The target was a YebG family protein from Gammaproteobacteria: MAVEVQYRVVRNGIEKMTFTNKKEADAYDRLLDLAEHIETVLEQAPVSLNEQDREALALFLAQHQAELSGPKKTPARKAAKTAPEAAKAVA

The starting binder was a nanobody, numbered sequentially along its chain: EVQLVESGGGLVQPGGSLTLSCAASGFDASSDDTAWYRQAPGKKRELVAYISHDGSLAYMKSVKGRFTISRDNAKNSVYLQMNSLRAEDTAVYYCAAGTIDTLPMYWGQGTLVTVSS

Predicted structure:
Amino acid sequence: MAVEVQYRVVRNGIEKMTFTNKKEADAYDRLLDLAEHIETVLEQAPVSLNEQDREALALFLAQHQAELSGPKKTPARKAAKTAPEAAKAVA
Amino acid sequence: EVQLVESGGGLVQPGGSLTLSCAASGFDASSDDTAWYRQAPGKKRELVAYISHDGSLAYMKSVKGRFTISRDNAKNSVYLQMNSLRAEDTAVYYCAAGTIDTLPMYWGQGTLVTVSS
Repeated sequence: MAVEVQYRVVRNGIEKMTFTNKKEADAYDRLLDLAEHIETVLEQAPVSLNEQDREALALFLAQHQAELSGPKKTPARKAAKTAPEAAKAVA
Repeated sequence: EVQLVESGGGLVQPGGSLTLSCAASGFDASSDDTAWYRQAPGKKRELVAYISHDGSLAYMKSVKGRFTISRDNAKNSVYLQMNSLRAEDTAVYYCAAGTIDTLPMYWGQGTLVTVSS
């Protein structure tokens, strides 16, 4: 029998996911934080959205954030500490 | 390029079991994480189960204890064992690849699971 460590991602007192790795739990929590933030921004939109559509759209945008913040392309490769290799290939 | 093909979906009664399979190609077992997502009609796509390249696991609350994700790197395959199925588990299930920060970077066509009496 081994010791197991679990990390629960809880939102408003409701457990969403349980992870065995803290970094991964934190990453998922950040995704949900972003989705909640986008939802509050969408409340200010100059169009009518019911609550269900607003929530779904917010989560969709959070999951696709890489496509929103850079040049239009399929989700960019995440490089933790080096420049994108595209600069090397083009020269 | 990663390509994912799901199979094993079907019609099953409540309380039943089903195993979903995902054949992956272009997959880097040393760096790519995999997951199952699902989307019920009129609902948002949600993360169901996740397994990292290091074997770290995650499950959504409603499936924890009933579903088991596993991975066979020699076969480049990902599995979802679903037990004690409930009507609310009815959805299209998608196999996904990427990292936890980028999931789903890739996913397949989906396989339909219907739980109905």

Nobody measured binding here; every structure and effect we will see came from a structure prediction model.

We begin with A58→L + D101→Y, which was predicted to hinder binding relative to the starting nanobody, our reference. In the binder's CDR2, A58 had rested against target F19, while D101 in CDR3 only grazed target A27 and R30. The edited binder could not be placed reliably. Leucine may have crowded the target strand carrying F19, but either edit could have been responsible.

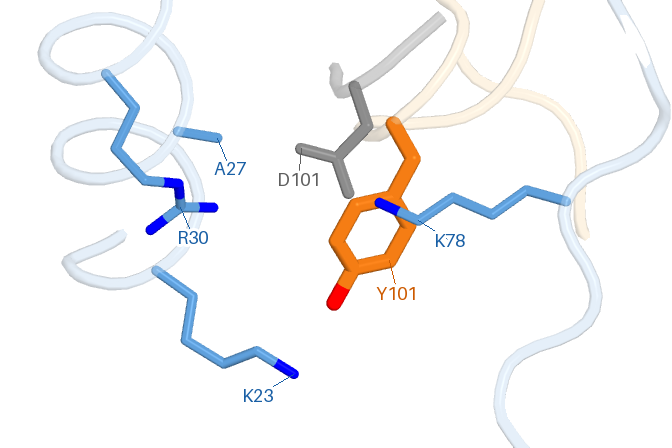
D101→Y laid onto the reference pose near target K23, A27, R30 and K78, with the old side chain gray, the new one orange and target residues blue. Only one of the repeated predictions is pictured each time, with dashes for its possible hydrogen bonds; the description keeps to bonds found in a majority of the models.

With Y50→L + I100→Y in place, predicted binding was weaker than for the reference. Binder Y50 had hydrogen-bonded to target E24, and I100 had nestled against target F19, E24 and A27. No dependable pose emerged. Leucine lacks the hydroxyl for that bond, and tyrosine may have been too large at position 100.

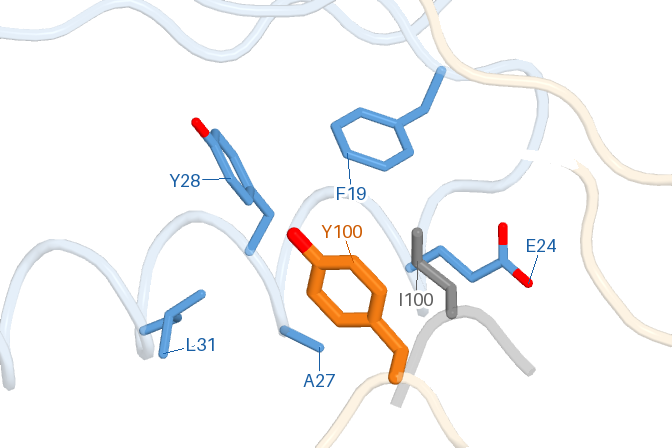
I100→Y beside target F19, E24, A27, Y28 and L31.

When A58→N + D101→T was made, modelled binding went down. Again there was no trustworthy pose to inspect. A polar replacement for the alanine facing target F19 had fared poorly too, which suggested a problem of size, although position 101 had also changed.

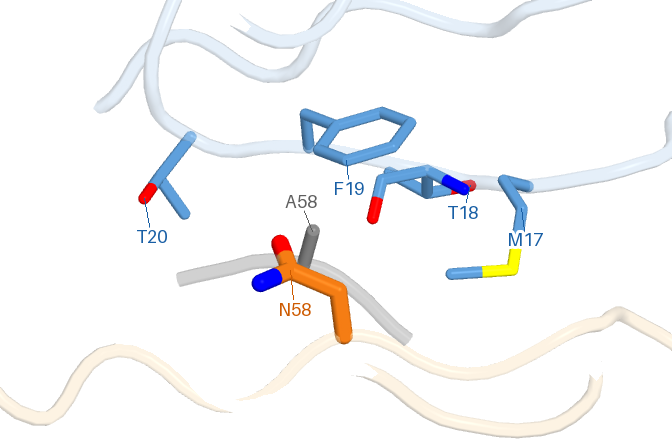
A58→N beside target M17, T18, F19 and T20.

Given H53→D + D101→E, the model expected essentially unaltered binding. In a shifted pose, binder D53 formed salt bridges with target K78 and K81, where histidine had no steady partner, and E101 leaned on target A27. The charges were complementary, yet the new contacts brought no clear benefit, and the reference stayed.

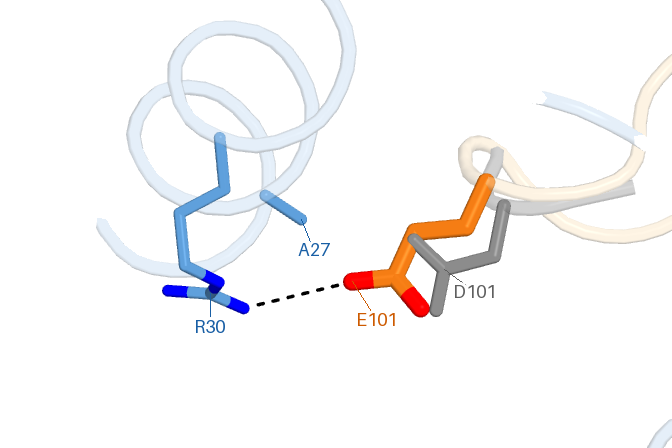
D101→E near target A27 and R30, with the old binder laid onto the new pose.

Under S56→Q + Y59→G + D101→F, predicted affinity held steady. Binder Q56 reached farther than serine and hydrogen-bonded to target T20, while F101 lay against target F19, E24, A27 and Y28. G59 kept tyrosine's bond to target T18, which ran between backbones and needed no side chain. But the pose moved, parting binder K64 from target T18 and binder I100 from target E24, so gains and losses may have cancelled.

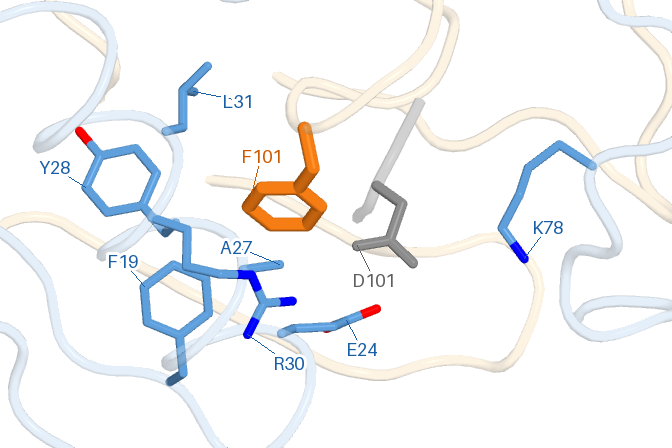
D101→F among target F19, E24, A27, Y28, R30 and L31.

For this binder, S56→N + A58→H + D101→A hindered computed binding. The model found no convincing arrangement for the pair. Of the original residues, only A58 had made substantial contact, with target F19, so enlarging it was again the likeliest cause.

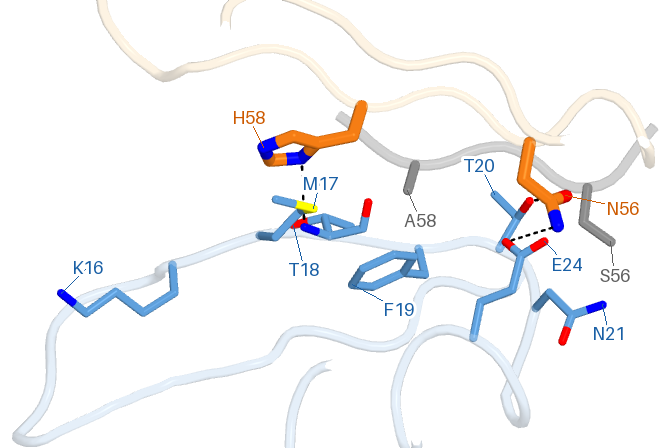
S56→N + A58→H alongside target K16 through N21 and E24.

With S56→N + Y59→H, predicted binding was about the same as for the reference. Binder N56 settled against target N21, and H59 preserved the backbone bond to target T18, although binder K61 lost its bond to target K16 and binder K64 left T18. Asparagine was tolerated at 56 here, strengthening the suspicion against histidine at 58.

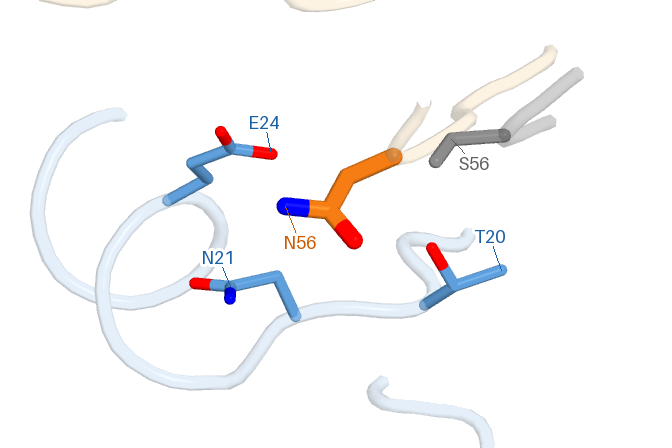
S56→N near target T20, N21 and E24.

When A58→G + I100→V + D101→E was made, modelled binding stayed put. Glycine only brushed the target strand, and binder Y50 now met target F19, perhaps compensating for the missing methyl. V100 offered a smaller hydrophobic surface to target F19, E24 and Y28, while E101 touched target A27. The starting nanobody remained the reference.

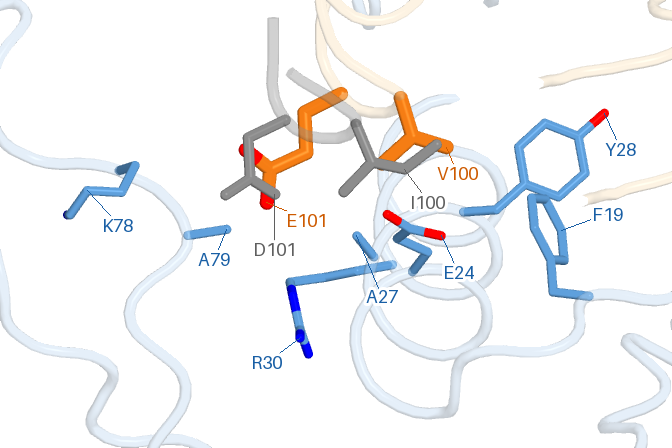
I100→V + D101→E near target F19, E24, A27, Y28 and R30.

Given A58→G + P104→R, the model expected improved binding, and this design became the reference. Proline had made no lasting contact. Arginine formed a backbone hydrogen bond with target Q63 and lay along target E67 and P75. As the pose shifted, binder L103 gained a backbone bond to target Q65, binder Y50 met target F19, and binder I100 met target Y28. Since G58 had already appeared in a neutral design, R104 seemed the likelier contributor: replacing proline frees the backbone and restores an amide hydrogen.

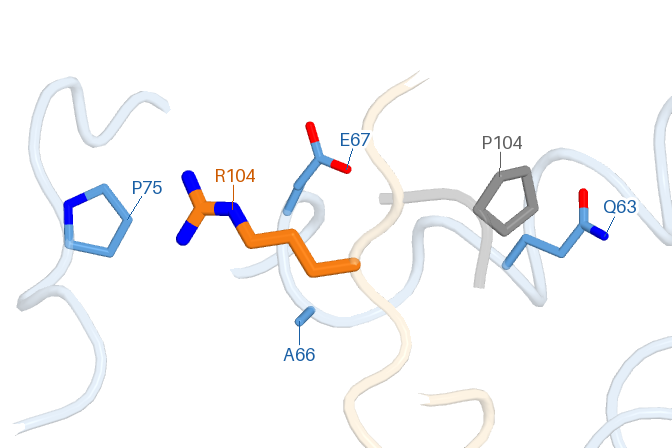
P104→R near target Q63, A66, E67 and P75, with the old binder laid onto the new pose.

Under S56→G + T102→Y, predicted affinity went up, and both edits joined the reference. Threonine had merely skimmed target A66, whereas tyrosine covered target A27, Y28 and L31, a hydrophobic helical patch well suited to an aromatic ring. Position 56 stayed peripheral. In the adjusted pose, binder S52 hydrogen-bonded to target E24, binder M105 bonded to the backbone of target Q63, and binder D33 no longer sat near the like charge of E24.

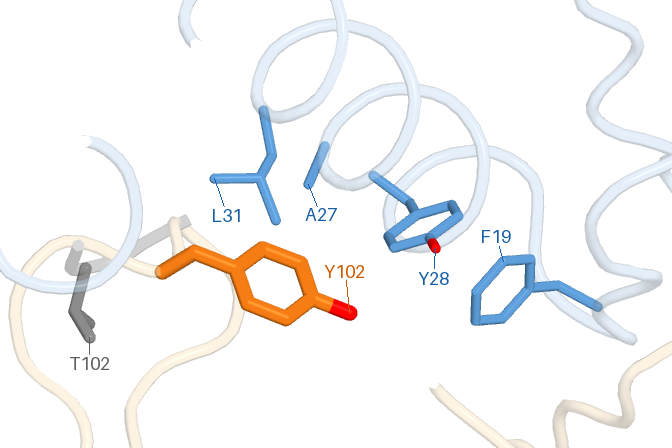
T102→Y beside target F19, A27, Y28 and L31.

For this binder, H53→D + Y102→T was predicted to hinder binding. Restoring threonine gave up the helical patch, the bond from binder S52 to target E24 vanished, and binder D33 approached E24 again. D53 found no stable partner this time. That reversal supported the tyrosine's importance, and the reference kept it.

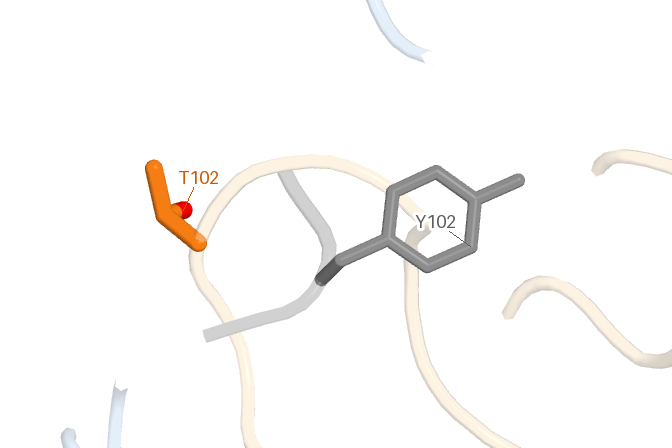
Y102→T with the old binder laid onto the new pose and no target residue close enough to draw.

With G56→Y + L103→N in place, computed binding was weaker than for the reference. Binder Y56 gained contact with target N21, but N103 kept only the backbone bond to target A66, losing leucine's bond and packing with target Q65. The pose also moved, separating binder S52 from target E24 and binder Y102 from target A27. Either the bulky tyrosine or the polar asparagine could have started that movement.

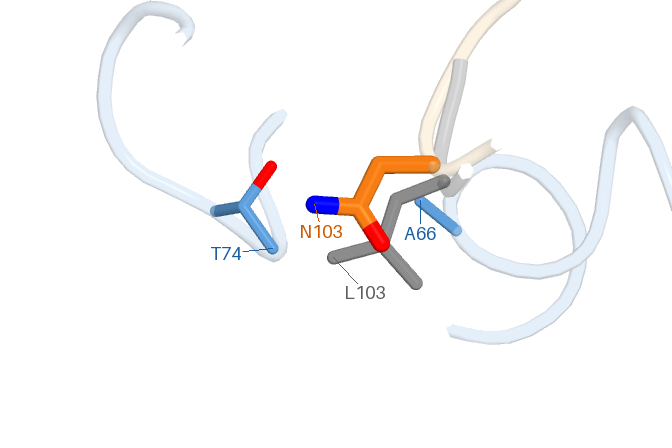
L103→N near target A66 and T74, with the old binder laid onto the new pose.

When I100→W + M105→L was made, predicted binding went down sharply. Isoleucine had fitted against target K23 and E24, while tryptophan touched target A27 instead. L105 still contacted target Q63 but lacked methionine's backbone bond. Two CDR3 anchors were disturbed together, which may explain the size of the drop.

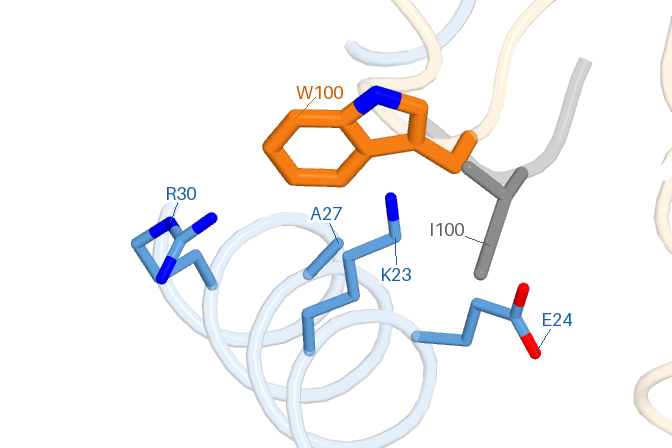
I100→W near target K23, E24, A27 and R30.

Given G56→V + G58→Y + R104→K, the model expected greatly diminished binding. It produced no reliable complex. Both glycines had sat lightly against the target, and R104 had lain on target E67. Lysine preserved the charge, so a large ring at 58 was the natural suspect, though these edits were not separated.

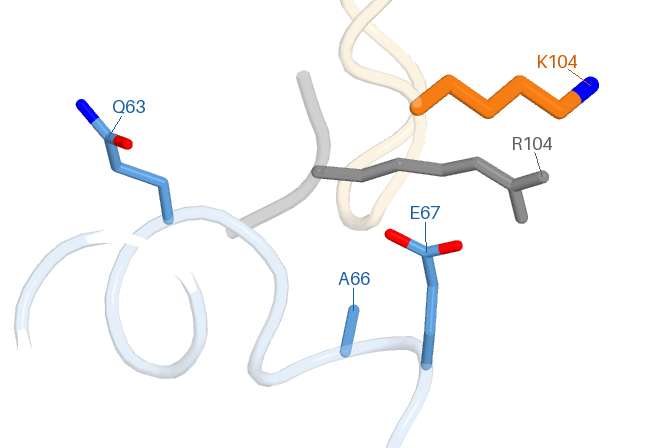
R104→K laid onto the reference pose near target Q63, A66 and E67.

Under S31→T + D33→N + L103→K, predicted affinity rose, making this design the reference. K103 retained leucine's backbone bonds to target Q65 and A66 and its packing on Q65, plausibly through lysine's long aliphatic stem. Neither CDR1 position had steady contacts before or after. The added net positive charge might have suited nearby target glutamates, but the contacts did not explain the gain.

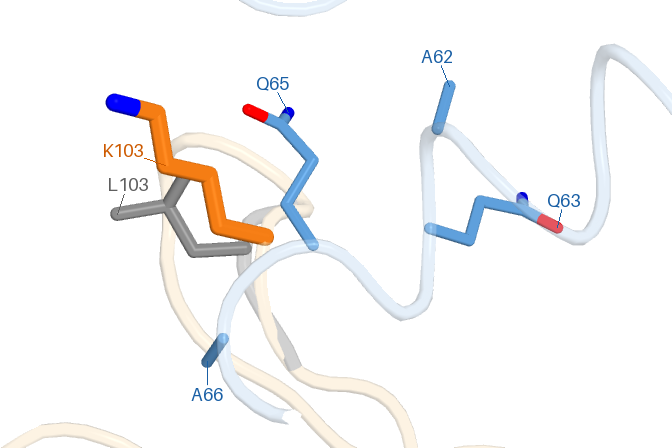
L103→K beside target A62, Q63, Q65 and A66.

For this binder, D28→T + G98→E severely hindered modelled binding. Neither position engaged the target before or after, yet the pose shifted: binder I100 lost target K23, and binder Y102 lost target Y28 and L31. Glycine at 98 may have allowed the CDR3 shape that presented those side chains.

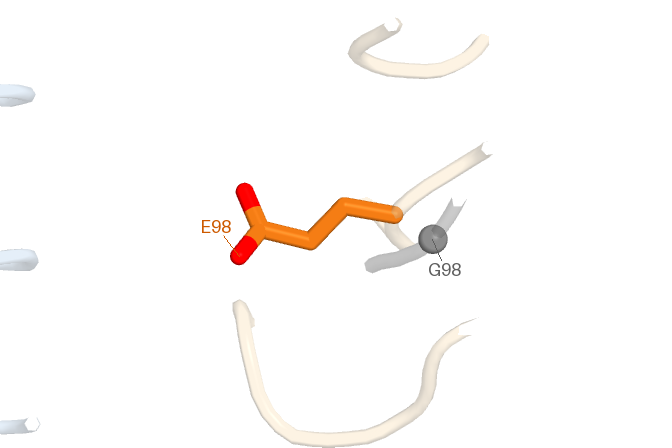
G98→E, with no target residue close enough to draw.

The best design overall carried S31→T + D33→N + S56→G + A58→G + T102→Y + L103→K + P104→R. It was predicted to bind far better than the start, with moderate confidence in its interface.

Its sequence was: EVQLVESGGGLVQPGGSLTLSCAASGFDASTDNTAWYRQAPGKKRELVAYISHDGGLGYMKSVKGRFTISRDNAKNSVYLQMNSLRAEDTAVYYCAAGTIDYKRMYWGQGTLVTVSS

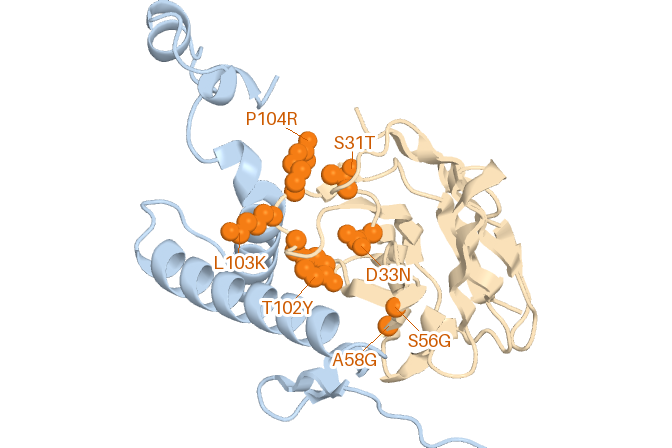
The whole final complex, with the target pale blue, the binder pale orange and side chains that differ from the start as orange spheres.

So what did this target want? The predictions favored backbone pairing in two places: binder L57 and Y59 with target T20 and T18, and binder K103 and M105 with target Q65, A66 and Q63. Position 59 tolerated very different side chains, while arginine at 104 supplied a salt bridge to target E67 in the final design. On the helix bearing target K23 to L31, they favored an aromatic at binder 102, a modest branched hydrophobe at 100, and binder Y50 and S52 against target E24. From the framework, L47 rested on target M17 and Y28, and K44 paired with target E55.

The things to avoid, inferred from edits that always came in groups, were anything larger than alanine at binder 58, large aromatics at 100, and giving up the tyrosine at 102 or, more tentatively, the glycine at 98.